# Reading a minibinder's interface with a Bacillaceae group-specific protein

The surface our binder covers on this group-specific protein from Bacillaceae has two main parts. One is a loop rich in aromatic side chains, and the other is a helix that mixes aromatic and polar ones. The binder, a helical miniprotein of 89 residues, lays its first helix across both.

Target sequence: MEINERKEKINLLQMKSKRNTIIKEMKIKDIHLTLDSFLEPQHSYDLFNKIDKPVENKEEFKFGHCKDKAAKELRLLYKKIPKQLQEKEVILFHLNYRETGAIILRLEDIFRDINWIVNFSGYSNGAFDFVVVEPTFNYGICIERFEYWDTFTIWGLFN

Starting binder: SEEEKEEIEERAKRIYRAFRRIVYKLDKLAEEPDMDEEKFREAYEELKRYYREMKALYENGKISEEIFMKYYGYLLRNGPEYVKALEAE

The predicted pose of the binder on its target:
Amino acid sequence: MEINERKEKINLLQMKSKRNTIIKEMKIKDIHLTLDSFLEPQHSYDLFNKIDKPVENKEEFKFGHCKDKAAKELRLLYKKIPKQLQEKEVILFHLNYRETGAIILRLEDIFRDINWIVNFSGYSNGAFDFVVVEPTFNYGICIERFEYWDTFTIWGLFN
Amino acid sequence: SEEEKEEIEERAKRIYRAFRRIVYKLDKLAEEPDMDEEKFREAYEELKRYYREMKALYENGKISEEIFMKYYGYLLRNGPEYVKALEAE
């Protein structure tokens, strides 16, 4: 009991420290988070494993491994996203989301510094994918890295 | 060939999704106060089959070390003990 309580307290402090680091980094990019912007880690893990892309109503294409191409496609996407969706909340699953929890931010925040956010997510160095979804999965943006190409997938943004 | 690359990529993607799904299942089983040992053992054997399949792709040169480590490396180093034990396989 006492040992387990100490371990949980240490884990909580480490999580809070990592969250505060992210808050500082995001603030530099004019993305304003608080500790309340982070989902609980276990809930984030459960939610990530429930992500289900639609079979039919999605746009998907493959491209060669190229972070500049990924950034370009995100910039082109941003020009097409309806303004009323840009202010809506989305969930970003970044490389360390199991430790800090996934991050709730506005869809438009994804586009403030595209090169930075795809690097922050872990996509640019191949450590993780770029995964952004609306909380009920009605729309999403995913860039997944595979052996011979990357896959850009979007759904629900253009109804 | 381009078709062979696409088949390998789709196979690797499917194995990765299945592996991740089973790790999640094992985590949920392990959290239950009255854990069903038979279901846990069955899921763990399925996990090992997927790990072996992906490892075979790597050892046969079908996927790179970078891709193999992307799919499994974090969990092998930082995951639950049952996942870490896969390296002994």

Every structure and every verdict on binding here comes from computation, with no experimental measurement behind it. Each design is made from, and compared with, the working design, meaning the best so far.

## Along the target's helix

Should we consider Y24F a downgrade from the starting binder? Yes, a predicted downgrade. The binder's Y24, in helix 1, rests against target Y45, D46 and N49 and hydrogen-bonds to D46. Phenylalanine keeps the ring but lacks the hydroxyl, and no reliable pose emerges, which suggests that the hydrogen bond matters.

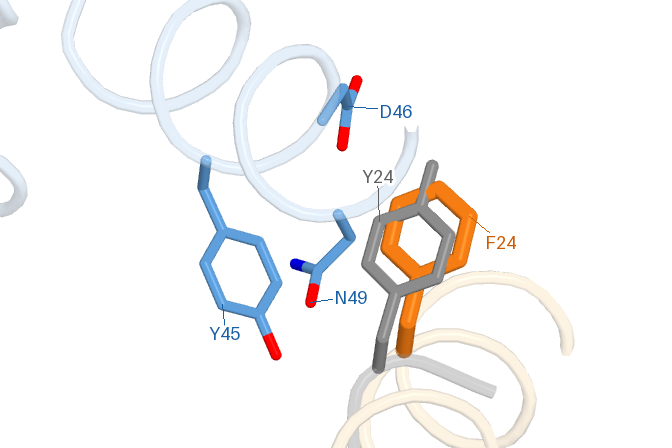
Y24F beside target Y45, D46 and N49, with the old side chain gray, the new one orange and target residues blue. Dashes in these pictures mark polar contacts in a single prediction; the text counts only contacts that most of the models share.

Do K28I and K62R together help or harm the binder? They harm its predicted binding. Binder K28, in helix 1, forms a salt bridge with target D46, while binder K62, in a loop, hydrogen-bonds through its backbone to target Y148. Isoleucine cannot keep that bridge, but the new pose is uncertain and neither change is isolated.

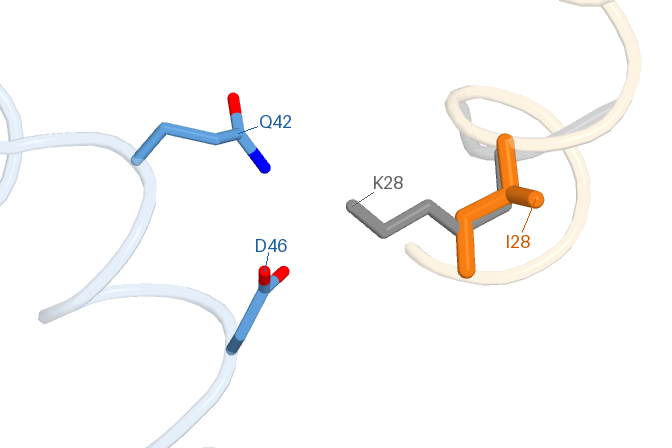
K28I, laid onto the earlier pose, near target Q42 and D46.

After R20F, does the binder hold on more or less avidly? Less avidly, the prediction suggests. R20, in helix 1, lies against target F48. Pairing two rings might sound attractive, yet this design cannot be placed with confidence; perhaps the site prefers a flexible, charged chain.

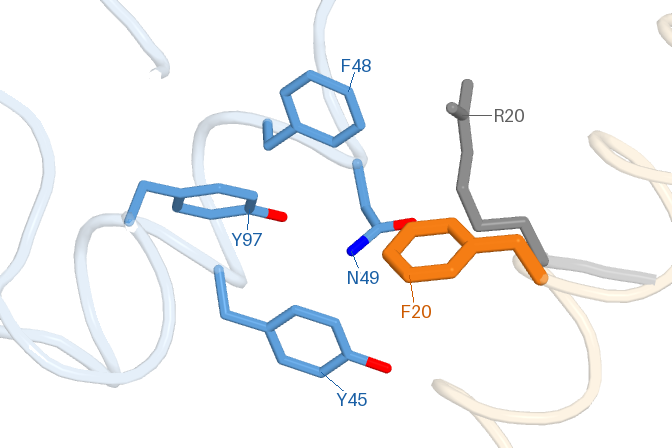
R20F, overlaid on the earlier pose, with target Y45, F48, N49 and Y97.

Does Y24L damage binding? It does; modelled binding suffers, and the pose is unsettled. Leucine offers neither a ring for target Y45 nor a hydrogen bond for D46, so hydrophobic bulk alone seems insufficient.

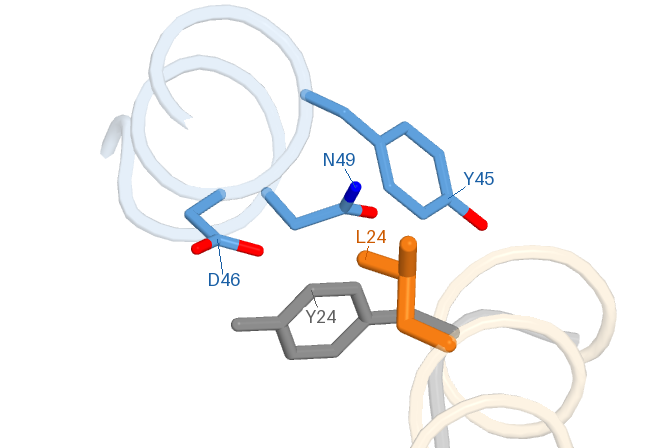
Y24L on the earlier pose, beside target Y45, D46 and N49.

Is K5I with Y24D a step down? Yes, a predicted step down, with no dependable pose. K5, early in helix 1, had leaned on target Y148 and W149, and isoleucine shortens it and removes its charge. Aspartate at 24 may repel target D46, though either change could be responsible.

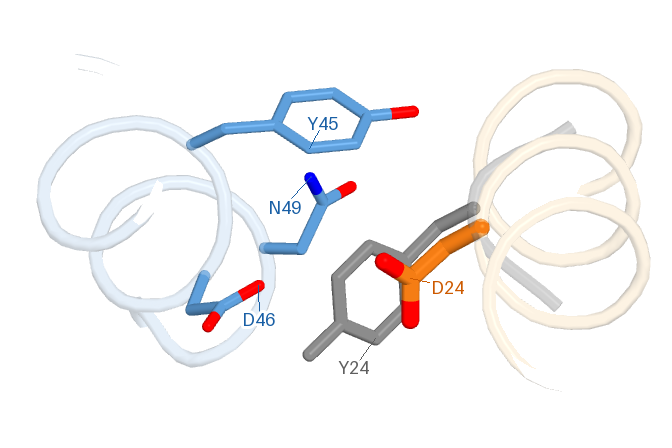
Y24D on the earlier pose, with target Y45, D46 and N49.

Does Y24N with I67Y help or harm? Neither, really, in the prediction. N24 keeps the contact with target Y45 and hydrogen-bonds to Q42 and D46. In helix 3, Y67 reaches target F146 as well as E147, which I67 already touched. Meanwhile, binder D27 loses its hydrogen bond to target Y45. Gains and losses may cancel, and the starting binder remains our working design.

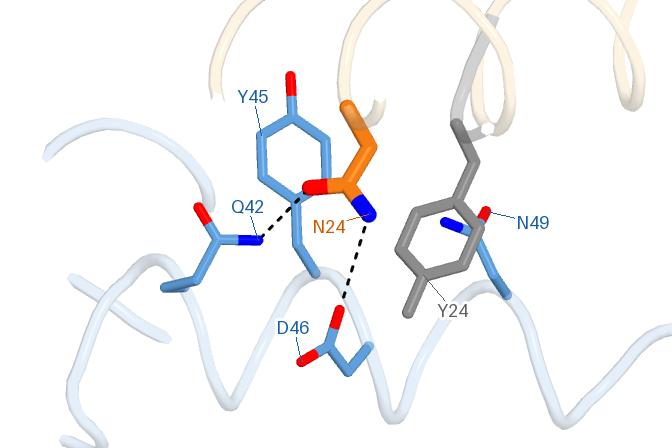
Y24N among target Q42, Y45, D46 and N49.

## Around the target's aromatic loop

With E6Q and I63M, is binding tighter or looser? Looser, by the computation. E6, in helix 1, sits against target W149, and the binder's loop residue I63 against target E147. One change removes a charge and the other a branched shape, but without a trustworthy pose the contacts cannot explain the loss.

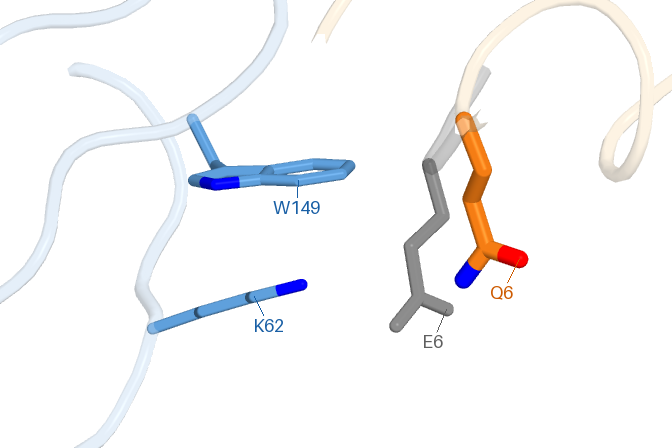
E6Q near target K62 and W149.

Does I8M hurt binding? It does, as modelled. I8, in helix 1, meets the ring of target Y148. Methionine is also hydrophobic but more flexible, and may support that ring less well; the new arrangement is too uncertain to tell.

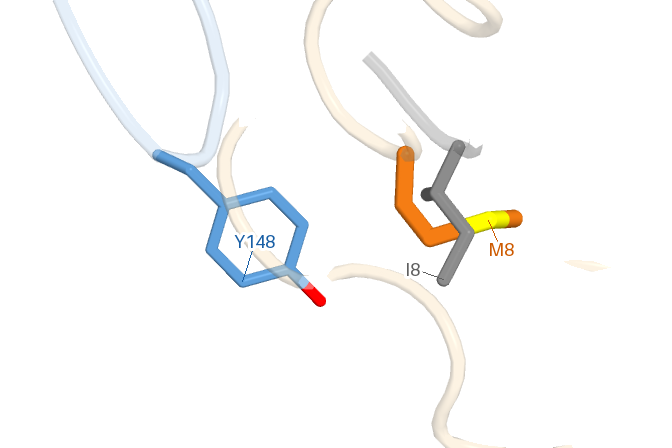
I8M, laid onto the earlier pose, beside target Y148.

Should E9L with K28R count as a downgrade? Yes, predicted binding falls, and no clear pose results. E9, in helix 1, touches target F146, E147 and W149 and hydrogen-bonds to the backbone of E147 and Y148. Leucine cannot make those bonds, while arginine at 28 keeps the charge facing target D46 but alters its geometry. We cannot separate the two effects.

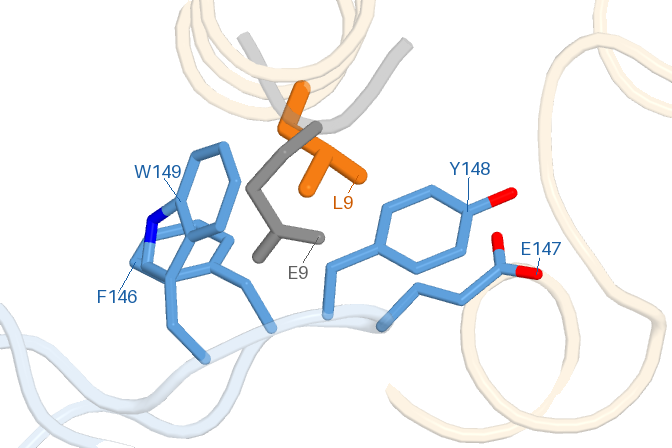
E9L with target F146, E147, Y148 and W149.

Do E31S and I63Y help or harm? They are predicted to harm. E31, in helix 1, only grazes target Q42, whereas I63 rests on target E147. A bulky tyrosine might crowd the binder's loop, although paired changes and a doubtful pose leave that a guess.

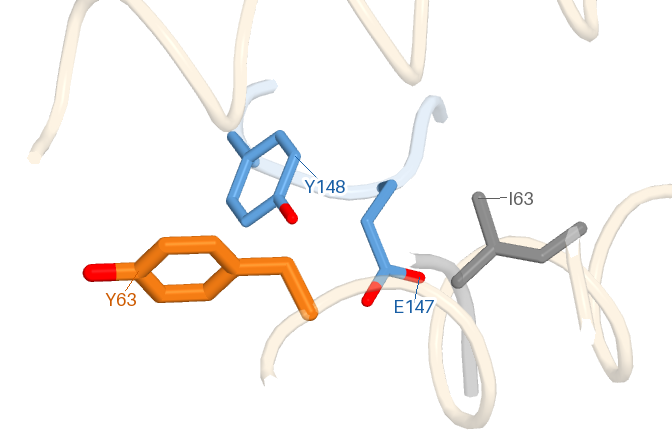
I63Y, overlaid on the earlier pose, near target E147 and Y148.

After E9V, does the binder bind more or less avidly? Far more avidly, the prediction says, and this becomes the working design. Valine gives up glutamate's hydrogen bonds to the target backbone but stays against F146 and W149. In helix 3, binder E66 gains a salt bridge to target R145, and I67 now also meets R145 and F146. The binder's loop loosens, as K62 loses its bond to target Y148 and I63 eases off E147.

A compact hydrophobic side chain plausibly suits these aromatic rings and lets helix 3 settle closer. Leucine may have been too long, or its companion K28R may have masked a benefit.

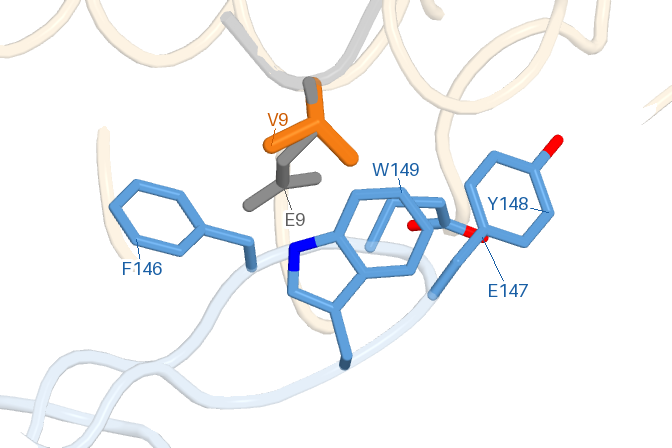
E9V with target F146, E147, Y148 and W149.

With V9 in place, do E2K and S64D damage binding? They do; predicted binding suffers badly, and the pose becomes unreliable. E2, at the start of helix 1, merely brushes target W149, but loop residue S64 hydrogen-bonds to target E147 through both backbone and side chain. Repulsion between aspartate and E147 is a reasonable suspicion, though E2K may contribute.

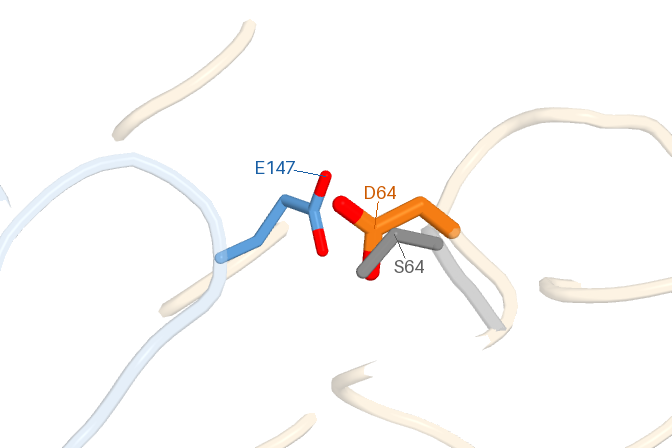
S64D on the earlier pose, beside target E147.

Is K5Y a downgrade from the working design? Yes, a large predicted one. Lysine's slender chain lies along target Y148 and W149, whereas the tyrosine design finds no convincing placement. A rigid ring may fit poorly there.

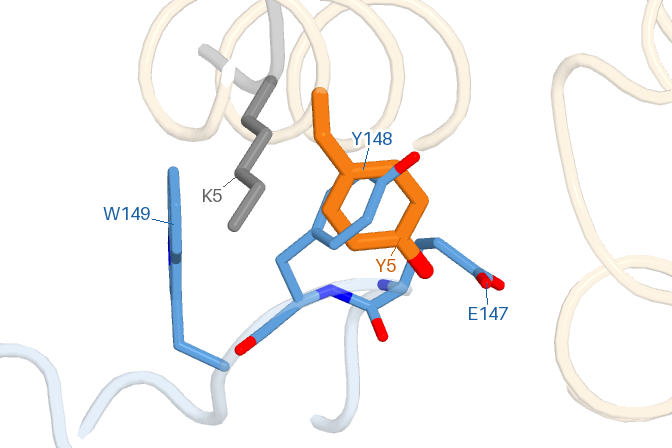
K5Y, laid onto the earlier pose, with target E147, Y148 and W149.

And does K5R help or harm? Neither, really; computed binding is about level, so K5 stays. Arginine lies against the same two target rings, suggesting that a long, flexible, positive side chain suits this position.

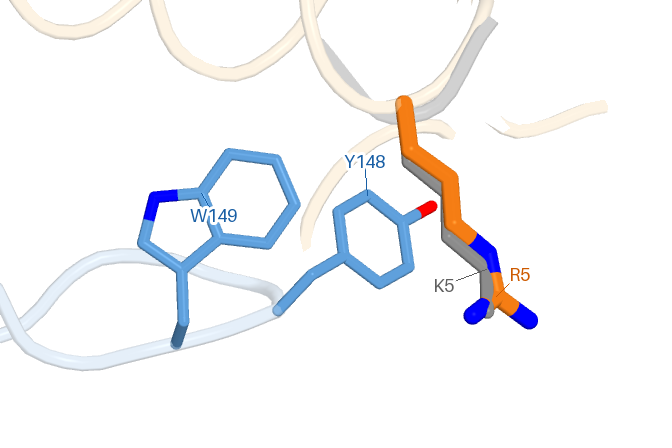
K5R beside target Y148 and W149.

## The middle of helix 1, the binder's loop and helix 3

After R20V and K28Q, is the grip stronger or weaker? Much weaker, as predicted, with no secure pose. In the working design, R20 touches target F48 and also pairs with D52, while K28 pairs with D46. Removing both positive charges opposite these acids probably costs a good deal, though we cannot apportion the loss.

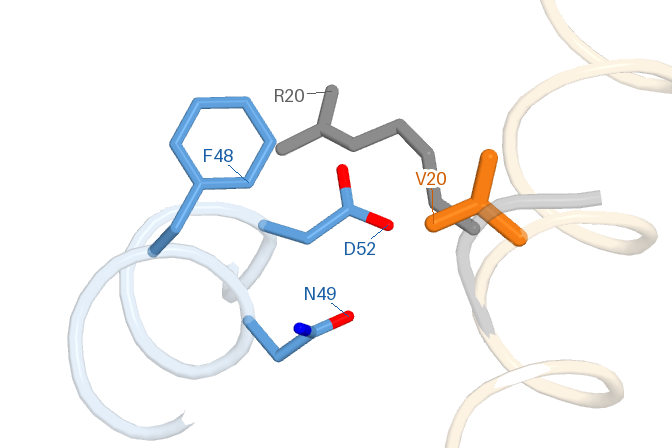
R20V on the earlier pose, near target F48, N49 and D52.

Do A12T and R17H damage binding? They don't; predicted binding improves, and both join V9 in the working design. Neither helix 1 position had a consistent contact with the target. Now T12 just grazes target F146, and H17 still has no regular partner. The contacts do not explain the gain, and neither change can claim it alone.

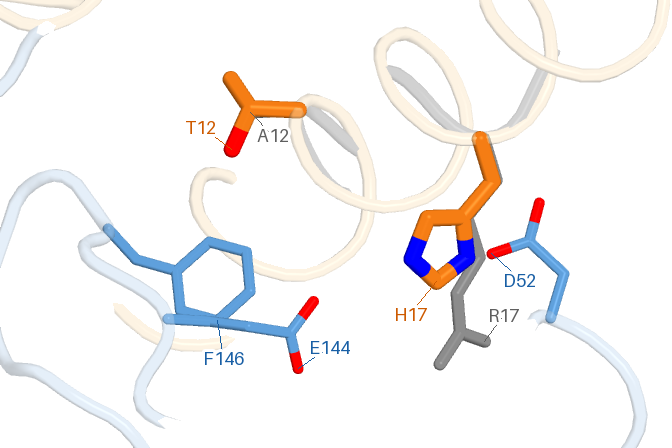
A12T and R17H with target D52, E144 and F146.

Should we call R20K a downgrade? No, essentially a lateral move in the prediction, and R20 stays. Lysine rests on target F48 as arginine does, which fits a preference for length and positive charge.

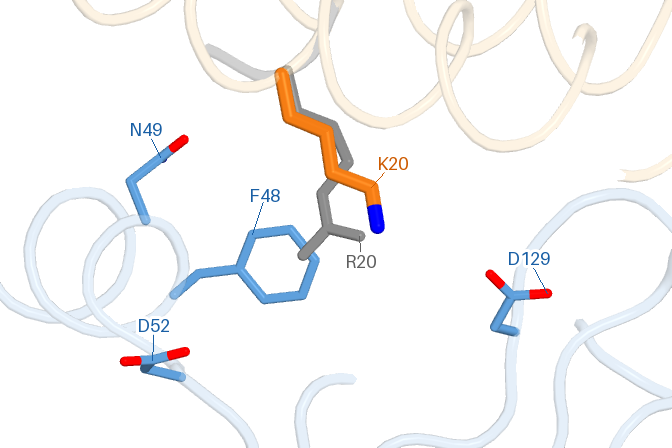
R20K among target F48, N49, D52 and D129.

Does I63L with R77F help or harm? It harms predicted binding greatly, so neither is kept. In the binder's loop, L63 meets target E147 more fully than I63 did. In helix 3, however, R77 had lain against target L95 and hydrogen-bonded to the backbone of A127, and F77 makes no lasting contact. Losing that anchor seems the likelier cause, though it is not tested alone.

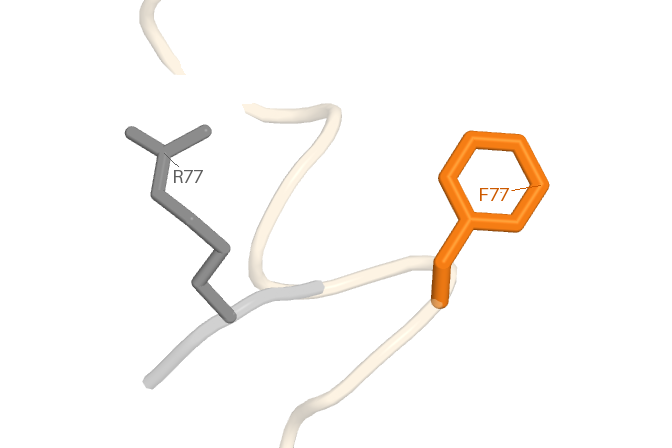
R77F, with the old binder laid onto the new pose and no target residue close enough to draw.

## The whole interface

The best design overall carries E9V, A12T and R17H. It is predicted to bind far better than the start, with a confidently modelled interface.

Final binder: SEEEKEEIVERTKRIYHAFRRIVYKLDKLAEEPDMDEEKFREAYEELKRYYREMKALYENGKISEEIFMKYYGYLLRNGPEYVKALEAE

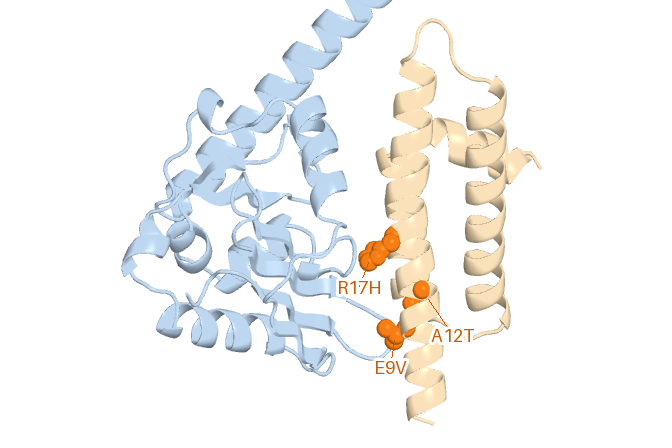
The final complex, with the target pale blue, the binder pale orange and the side chains from E9V, A12T and R17H as orange spheres.

So what does this target want? At its aromatic loop, the predictions favor compact hydrophobic side chains at binder positions 8 and 9, with lysine or arginine at 5. T12 and H17 are favored as a pair, for unclear reasons. Along the target's helix, they favor a long positive chain at binder position 20 and a neutral hydrogen-bond donor at 24, with D27 facing target Y45 and K28 facing D46.

The binder's loop and helix 3 complete the modelled interface. S64 bonds to target E147, hydrophobic I67 covers R145 through E147, and E66 and K70 pair with target R145 and D129. R77 reaches the target backbone at A127, and N78 bonds to target R98.

The predictions argue against tyrosine at 5, methionine at 8, phenylalanine at 20 and purely hydrophobic residues at 24. More tentatively, since the evidence comes from paired changes, they favor keeping acids away from 24 and 64 and preserving the positive side chains at 28 and 77.